# Designing a nanobody against a Rap1a immunity protein domain

How do you cover a surface where greasy and polar groups lie side by side? Burying hydrocarbon is generally favorable, but a polar group that loses its water needs a new partner. Our site poses this problem on the helices and loops of a Rap1a immunity protein domain-containing protein from Betaproteobacteria.

Here is the target: MPHIHRSHFTWNLLRAAAAALALGLACNAASAMTLREMRALEKSDKKQGENYINYFLVGAMEGALEAHNQAVRNGAKPSICLNGRRLEPHMARSLFDTELKRNVGVYEADMSVQLVIANALTTVYAC

And here is the starting nanobody: QVQLVESGGGLVQAGGSLRLSCAASGFSFDTALTHWYRQAPGKEREWVAAILASIGYIHYADSVKGRFTISRDNAKNTVYLQMNSLKPEDTAVYYCNVVYSPTVDIVEQYWGQGTQVTVSS

Structure prediction before any mutation:
């Protein structure tokens, strides 16, 4: 298939990586999104990159809650206490952005987006 | 009164292993975000690994993935860095860093004194 142009090779790789993450090679790909990768997506494709990142943050927030619930079922002390509150999907971006602003200098570029939002949850909804 | 004490550094030949410890007093690792950093002479400090102990999240820098393992022992209030397949480029002072945020308005960051790791070829 001779329709692929080499002049946009790096741009196509970034879109392919984002599409793979979105299409649910998710167990391995979701753990791979670093802050560096997130910022690259925002820079290279502002509209689609932002939408993908927002989707990813919702999954990361829900995943952190499930990891917490699993740890508590296995005997860990609770560390996230919602106290009847419901986390809405749109709150994921707000939690993430606020955590980065609050903790300037704590998060390195190679750290995962998941770690940032997980730490935000344990702080904002501390028991 | 918070103290972090690293230990376990030393001289080791390439391919060898070391286990670093970070023992805490004055707070519990259960709710803290803990990092290992390293700094080689003349270089910028480099992040190595992180653990968010409350939910068991663990993350590594690409340069150490598959060779280093971060873990904790709640009974001893200690975080570990198991370093395997060591290379000369792993030579550095290794630091334990803790970020403790008991509320959204409070961020406390603590550093240990560091422990030297030297990997000879």
């Amino acid at each position: 298939m001779p329709h692929i142009h080499r002049s946009h090779f790096t741009w196509n790789l970034l879109r392919a990586a984002a599409a793979a993450l979105a299409l649910g090679l998710a167990c391995n790909a979701a753990s791979a999104m670093t802050l560096r990768e997130m910022r690259a997506l925002e820079k290279s494709d502002k509209k689609q990159g932002e939408n993908y990142i927002n989707y990813f943050l919702v999954g990361a927030m829900e995943g952190a809650l499930e990891a917490h619930n699993q740890a508590v079922r296995n005997g860990a002390k609770p560390s996230i206490c919602l106290n009847g509150r419901r986390l809405e999907p749109h709150m994921a971006r707000s939690l993430f952005d606020t955590e980065l602003k609050r903790n300037v200098g704590v998060y390195e570029a190679d750290m995962s987006v998941q770690l940032v939002i997980a730490n935000a949850l344990t702080t904002v909804y501390a028991c | 009164q918070v103290q972090l004490v690293e230990s376990g550094g030393g001289l080791v030949q390439a391919g060898g292993s070391l286990r670093l410890s970070c023992a805490a007093s004055g707070f519990s690792f259960d709710t803290a975000l803990t990092h290992w950093y390293r700094q080689a002479p003349g270089k910028e400090r480099e992040w190595v690994a992180a653990i968010l102990a409350s939910i068991g999240y663990i993350h590594y820098a690409d340069s150490v993935k598959g060779r280093f393992t971060i873990s904790r022992d709640n009974a001893k209030n200690t975080v570990y860095l198991q370093m395997n397949s060591l290379k000369p480029e792993d030579t550095a002072v290794y630091y334990c860093n803790v970020v403790y945020s008991p509320t959204v308005d409070i961020v406390e960051q603590y550093w240990g004194q560091g422990t030297q790791v030297t990997v000879s070829s």

Numbering is sequential along each chain, without an antibody scheme, and every swap is in the binder. The structures and the effects of the swaps all come from computational prediction, with nothing measured.

Trial 1. We begin in CDR1 with Leu33Gly + His35Trp, which ranks far worse than the start. Originally, Leu33 rests against the target's Tyr107, Leu115 and Asn119, and His35 against its Met111. The variant cannot be placed reliably, so we can only infer that a cavity at one position, or crowding at the other, spoils the fit.

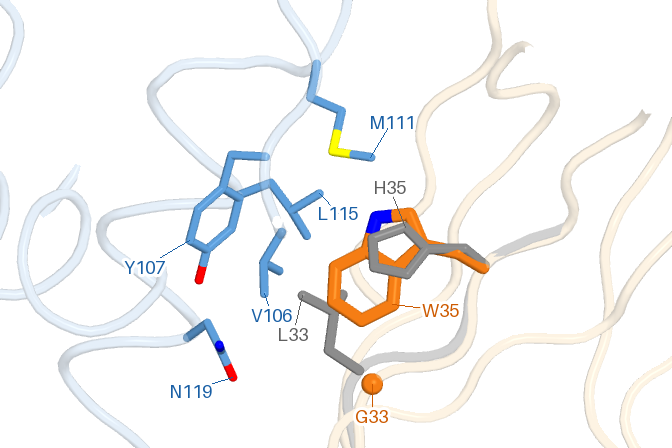
Leu33Gly + His35Trp is laid onto the earlier pose near target Tyr107, Met111 and Leu115, with old side chains gray, new ones orange and target residues blue. Here and below, any dashes link polar atoms that lie close in one sampled model; some don't hold up in repeat predictions, and the text doesn't count them.

Trial 2. His35Ile + Val107Ser ranks far better than the start and becomes the running best. Ile35 keeps the contact with target Met111, offering hydrocarbon to a nonpolar partner. In CDR3, valine's packing against target Arg102 and Asn103 gives way to a serine hydrogen bond with Asn103. The binder's framework also gains a hydrogen bond to target Asp110 while letting go of Glu108 at binder Tyr37. Both swaps make chemical sense, and we cannot divide the credit.

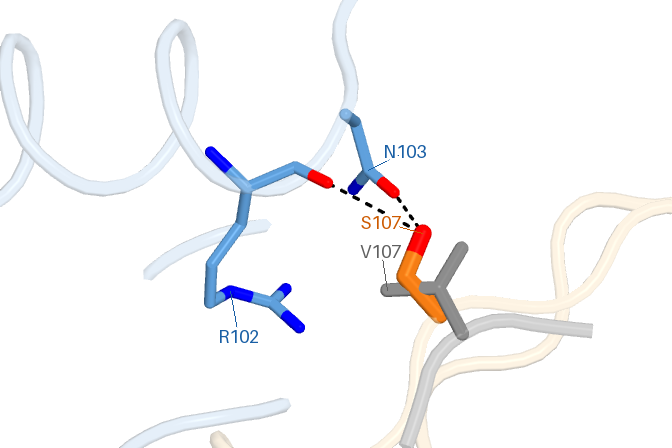
Val107Ser is shown beside target Arg102 and Asn103.

Trial 3. Ile55Glu + Thr103Glu is predicted to destabilize the complex severely. In CDR2, Ile55 nestles against target Ala64, His68 and Ala118, whereas glutamate only grazes Ala71. Binder position 103, in CDR3, loses its already faint contacts. A likely cost is putting a charge where nonpolar packing used to be.

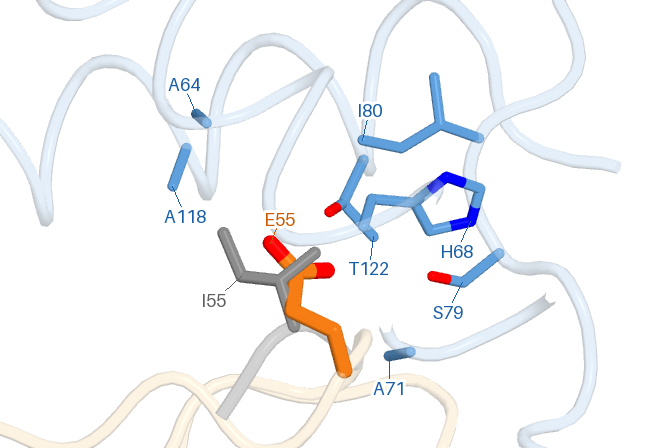
Ile55Glu appears among target Ala64, His68, Ala71 and Ala118.

Trial 4. With Ser101Phe + Ser107Asn, both in CDR3, the design ranks far worse. Phenylalanine reaches target Asn103 and Asn119, but Ser101's backbone hydrogen bond with target Thr123 disappears. The new asparagine still bonds to target Asn103. Binder residues 106 and 109 lose contacts, suggesting that the added bulk displaces the loop.

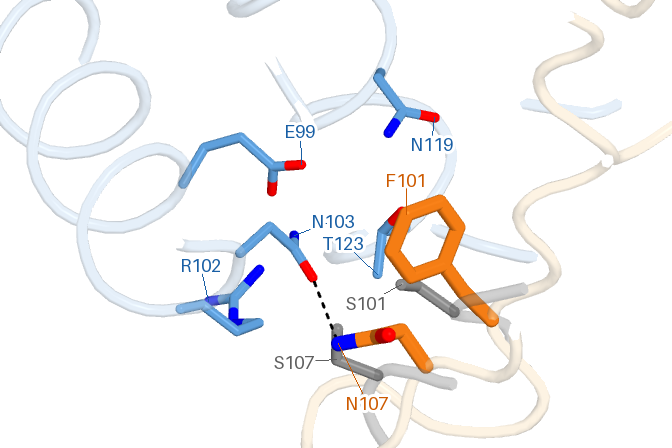
Ser101Phe + Ser107Asn is drawn with target Asn103, Asn119 and Thr123.

Trial 5. Next, Ser54Tyr + Pro102Trp, in CDR2 and CDR3, is predicted to be harmful. Both original residues only brush the target. Tyrosine now leans on target Lys77, which also forms a salt bridge with binder Asp30, while tryptophan finds no lasting partner. Contacts lost at binder positions 55, 59 and 101 may outweigh these gains.

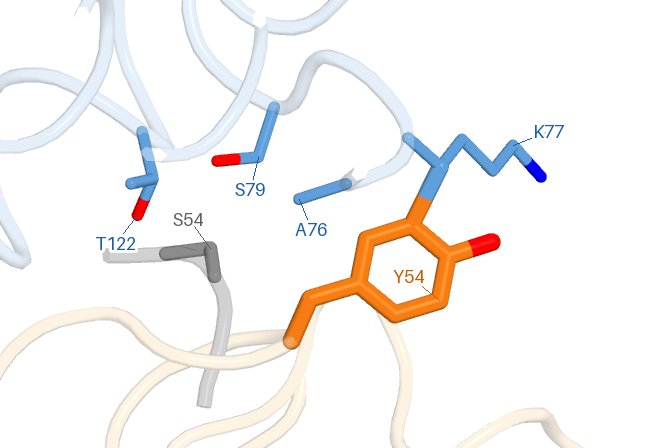
Target Lys77, Ser79 and Thr122 accompany Ser54Tyr.

Trial 6. Ser101Ala + Gln109Val, in CDR3, is predicted to bind much more weakly. Alanine still touches target Thr123 but lacks the backbone hydrogen bond, and valine scarcely reaches target Val106, where glutamine had packed. Trimming these polar side chains may leave the loop less well supported.

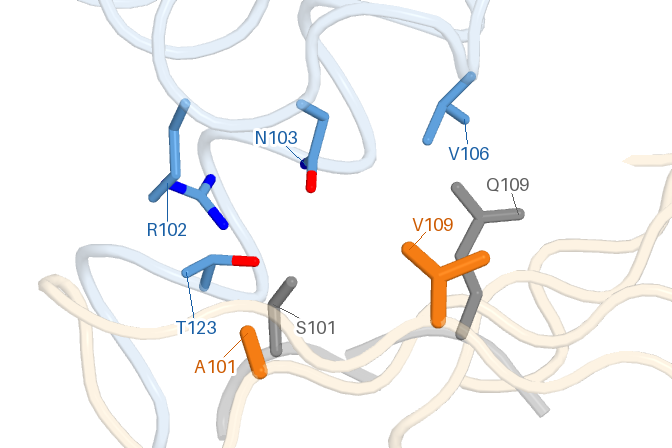
Ser101Ala + Gln109Val is shown with target Val106 and Thr123.

Trial 7. In CDR2, Ala50Gly + Ile55Phe ranks far worse. Glycine gives up a light touch on target Leu115. Phenylalanine keeps target His68 but trades Ala64 and Ala118 for Ala67, Ile80 and Thr122. The contacts alone do not explain so large a drop, though the ring's shape or a looser backbone might.

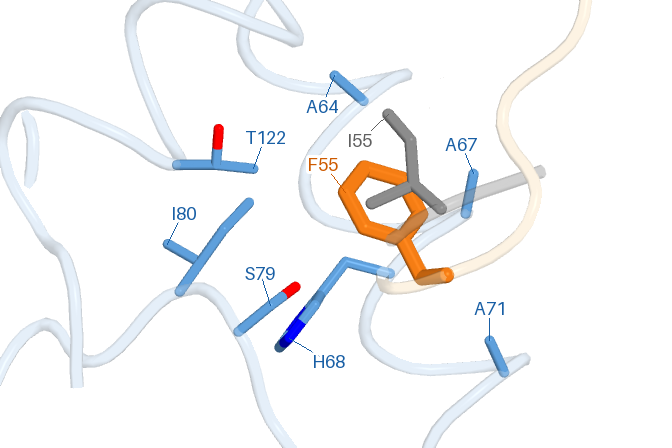
Ile55Phe appears with target Ala67, His68, Ile80 and Thr122.

Trial 8. Ala32Gly + Ile58Leu, in CDR1 and CDR2, is predicted to be helpful, and both swaps join the running best. Neither position holds a consistent contact with the target, before or after. Elsewhere, binder Tyr57 gains target Ala67, and a backbone hydrogen bond to target Arg102 passes from binder Ile106 to Val104. Other contacts vanish, including Ser101's backbone bond. The benefit seems indirect, and its cause is unclear.

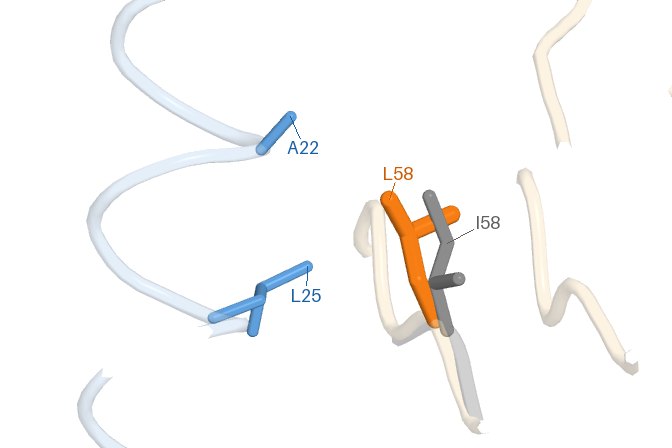
Ile58Leu is drawn with target Ala22 and Leu25.

Trial 9. Ser28Thr + His59Leu ranks better, giving a new running best. Position 28, in CDR1, stays off the interface. In CDR2, leucine retains histidine's contacts with target Met111 and Ser112 and adds Leu115. Binder Tyr57 meanwhile leaves target Ala64 and Ala67 to hydrogen-bond with Ser112. Better coverage of the nonpolar patch is plausible, although the leucine is not tested alone.

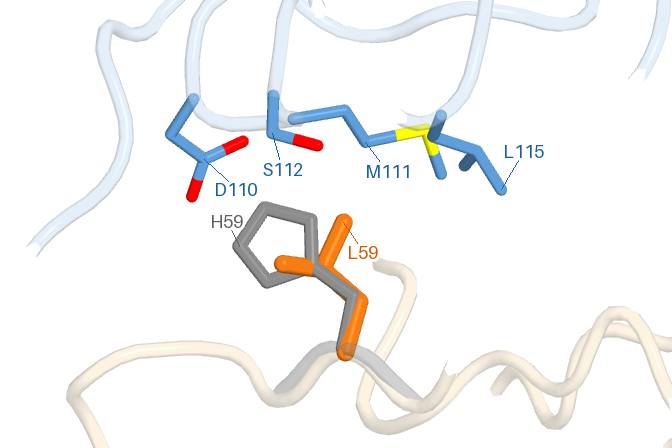
His59Leu is shown beside target Met111, Ser112 and Leu115.

Trial 10. Asp30Val + Ile55Arg is predicted to be very harmful. In the running best, CDR1's Asp30 skims target Lys77, and Ile55 sits against target His68 and Ala118. No dependable arrangement emerges for the variant. Perhaps a long, charged arginine cannot fill isoleucine's place, and losing the acid near Lys77 may also matter.

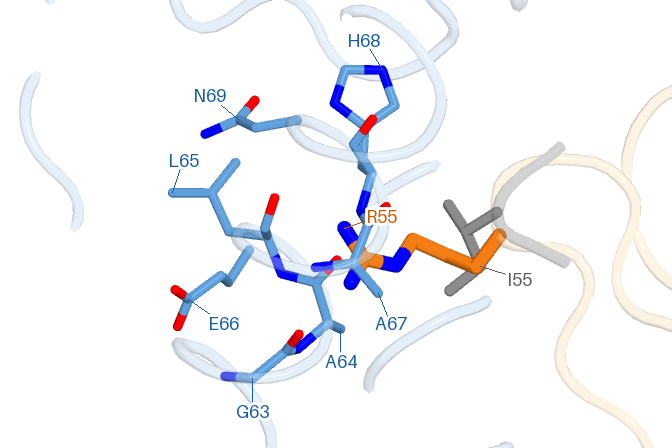
Ile55Arg is overlaid on the earlier pose, near target Ala64, Ala67 and His68.

Trial 11. Gly32Ala + Leu59His restores two starting residues and ranks far worse. Position 32 still has no stable contact. Histidine keeps target Leu115 but loses Met111, and it hydrogen-bonds to target Ser112 while binder Tyr57 ceases to. This supports the case for a nonpolar residue at 59, without separating it from the glycine's contribution.

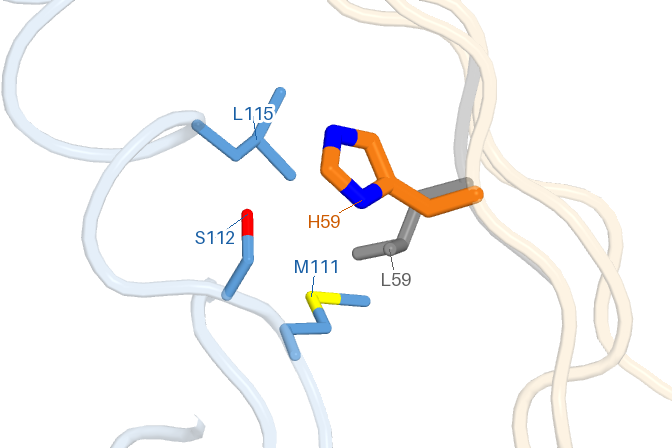
Leu59His appears with target Met111, Ser112 and Leu115.

Trial 12. For Ile35Glu + Tyr57Asn, the prediction is much weaker binding. Beforehand, Ile35 meets target Met111, while Tyr57 lies across target Gln114 and Leu115 and bonds to Ser112. The variant's placement is too uncertain to read contacts from. Presumably a charge beside methionine, the missing aromatic ring, or both undermine this patch.

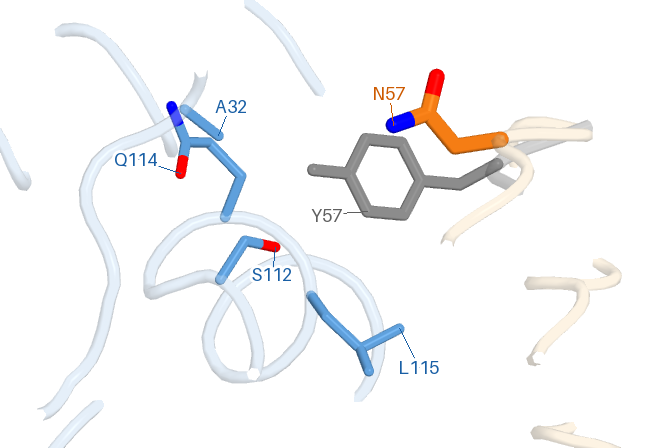
Tyr57Asn is superimposed on the earlier pose, with target Ser112, Gln114 and Leu115.

Trial 13. Ile55Leu + Ser101Tyr ranks far worse. Leucine keeps target His68 and Ala118 and adds Ile80 and Thr122. Where serine simply touches target Thr123, tyrosine also hydrogen-bonds to Glu99, Asn103 and Asn119. However, binder Tyr57 loses target Ser112 and Leu115, and binder Ser107 loses Arg102. Local gains may come at the expense of the overall fit.

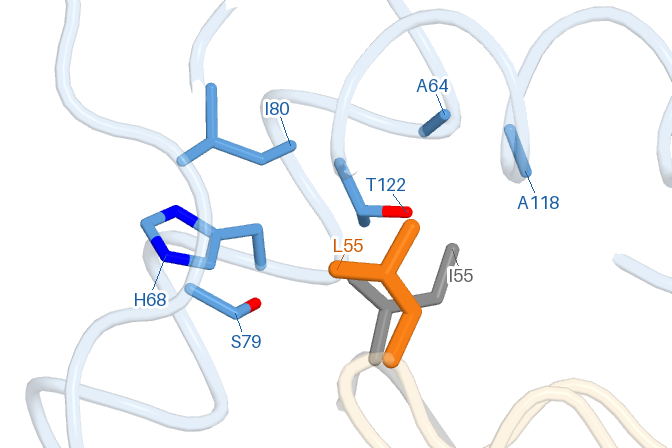
Ile55Leu is shown among target His68, Ile80, Ala118 and Thr122.

Trial 14. Ser54Thr + Ser107Arg is predicted to destabilize the complex. Threonine lies against target Ser79 and Thr122 but lacks serine's backbone hydrogen bond with Ser79. Arginine preserves the bond to target Asn103 and loses the packing on Arg102. Bringing two positive charges close together could be part of the cost.

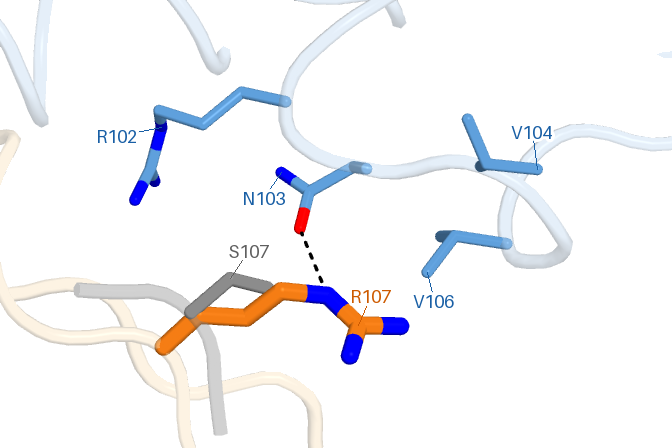
Ser107Arg is drawn near target Arg102 and Asn103.

Trial 15. Leu52Val + Thr103Leu is predicted to be harmless, ranking about level, so the running best stands. In CDR2, valine meets target Ala118 and Asn119 just as leucine does. Binder position 103 loses only a glancing contact with target Thr123. The preserved packing probably explains the tie.

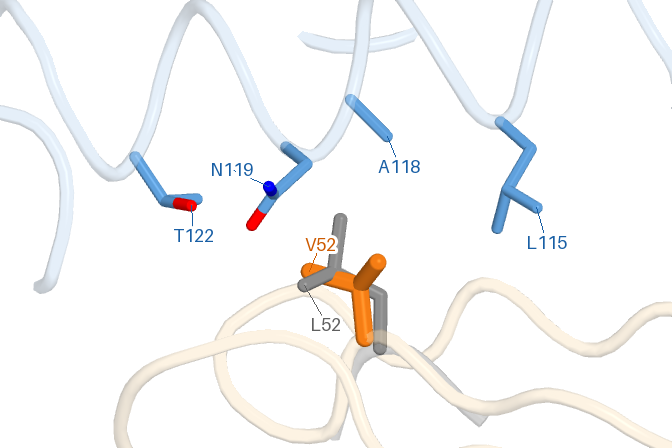
Leu52Val appears beside target Ala118 and Asn119.

The overall best is therefore the design from trial 9, carrying Ser28Thr + Ala32Gly + His35Ile + Ile58Leu + His59Leu + Val107Ser. It ranks far better than the start, and its interface is predicted with confidence.

Here is its sequence: QVQLVESGGGLVQAGGSLRLSCAASGFTFDTGLTIWYRQAPGKEREWVAAILASIGYLLYADSVKGRFTISRDNAKNTVYLQMNSLKPEDTAVYYCNVVYSPTVDISEQYWGQGTQVTVSS

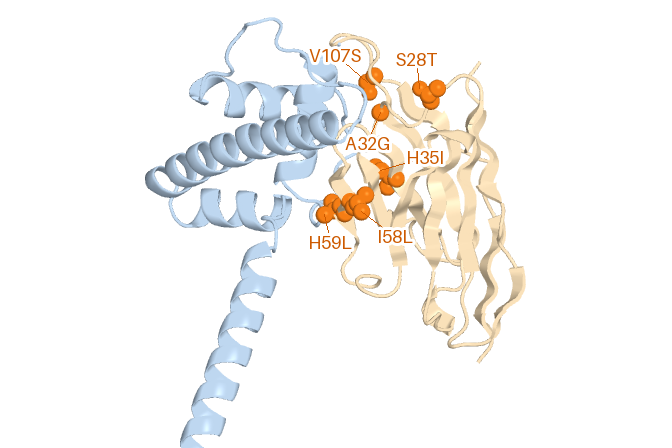
The final complex shows the target in pale blue and the binder in pale orange, with side chains that differ from the start as orange spheres.

So what does this target want? The swaps come in pairs, so preferences at single positions remain inferences. The predictions favor aliphatic side chains over the target's Met111 and Leu115, supplied by binder Leu33, Ile35 and Leu59, with Tyr57 adding a ring and a hydrogen bond. Framework Trp47 also covers Met111 and bonds to target Asp110. Around target His68 and Ala118, they favor isoleucine at binder position 55 and accept leucine or valine at 52. Glycine at 32 may help indirectly.

Along the polar edge, they favor small serines: binder 54 at target Ser79, 101 at Thr123, and 107 at Arg102 and Asn103, with binder Val99 and Val104 packing nearby. They disfavor designs that put charge at 35 or 55, strip the large side chains from 33 or 57, or enlarge those serines, even when the larger residue makes new contacts.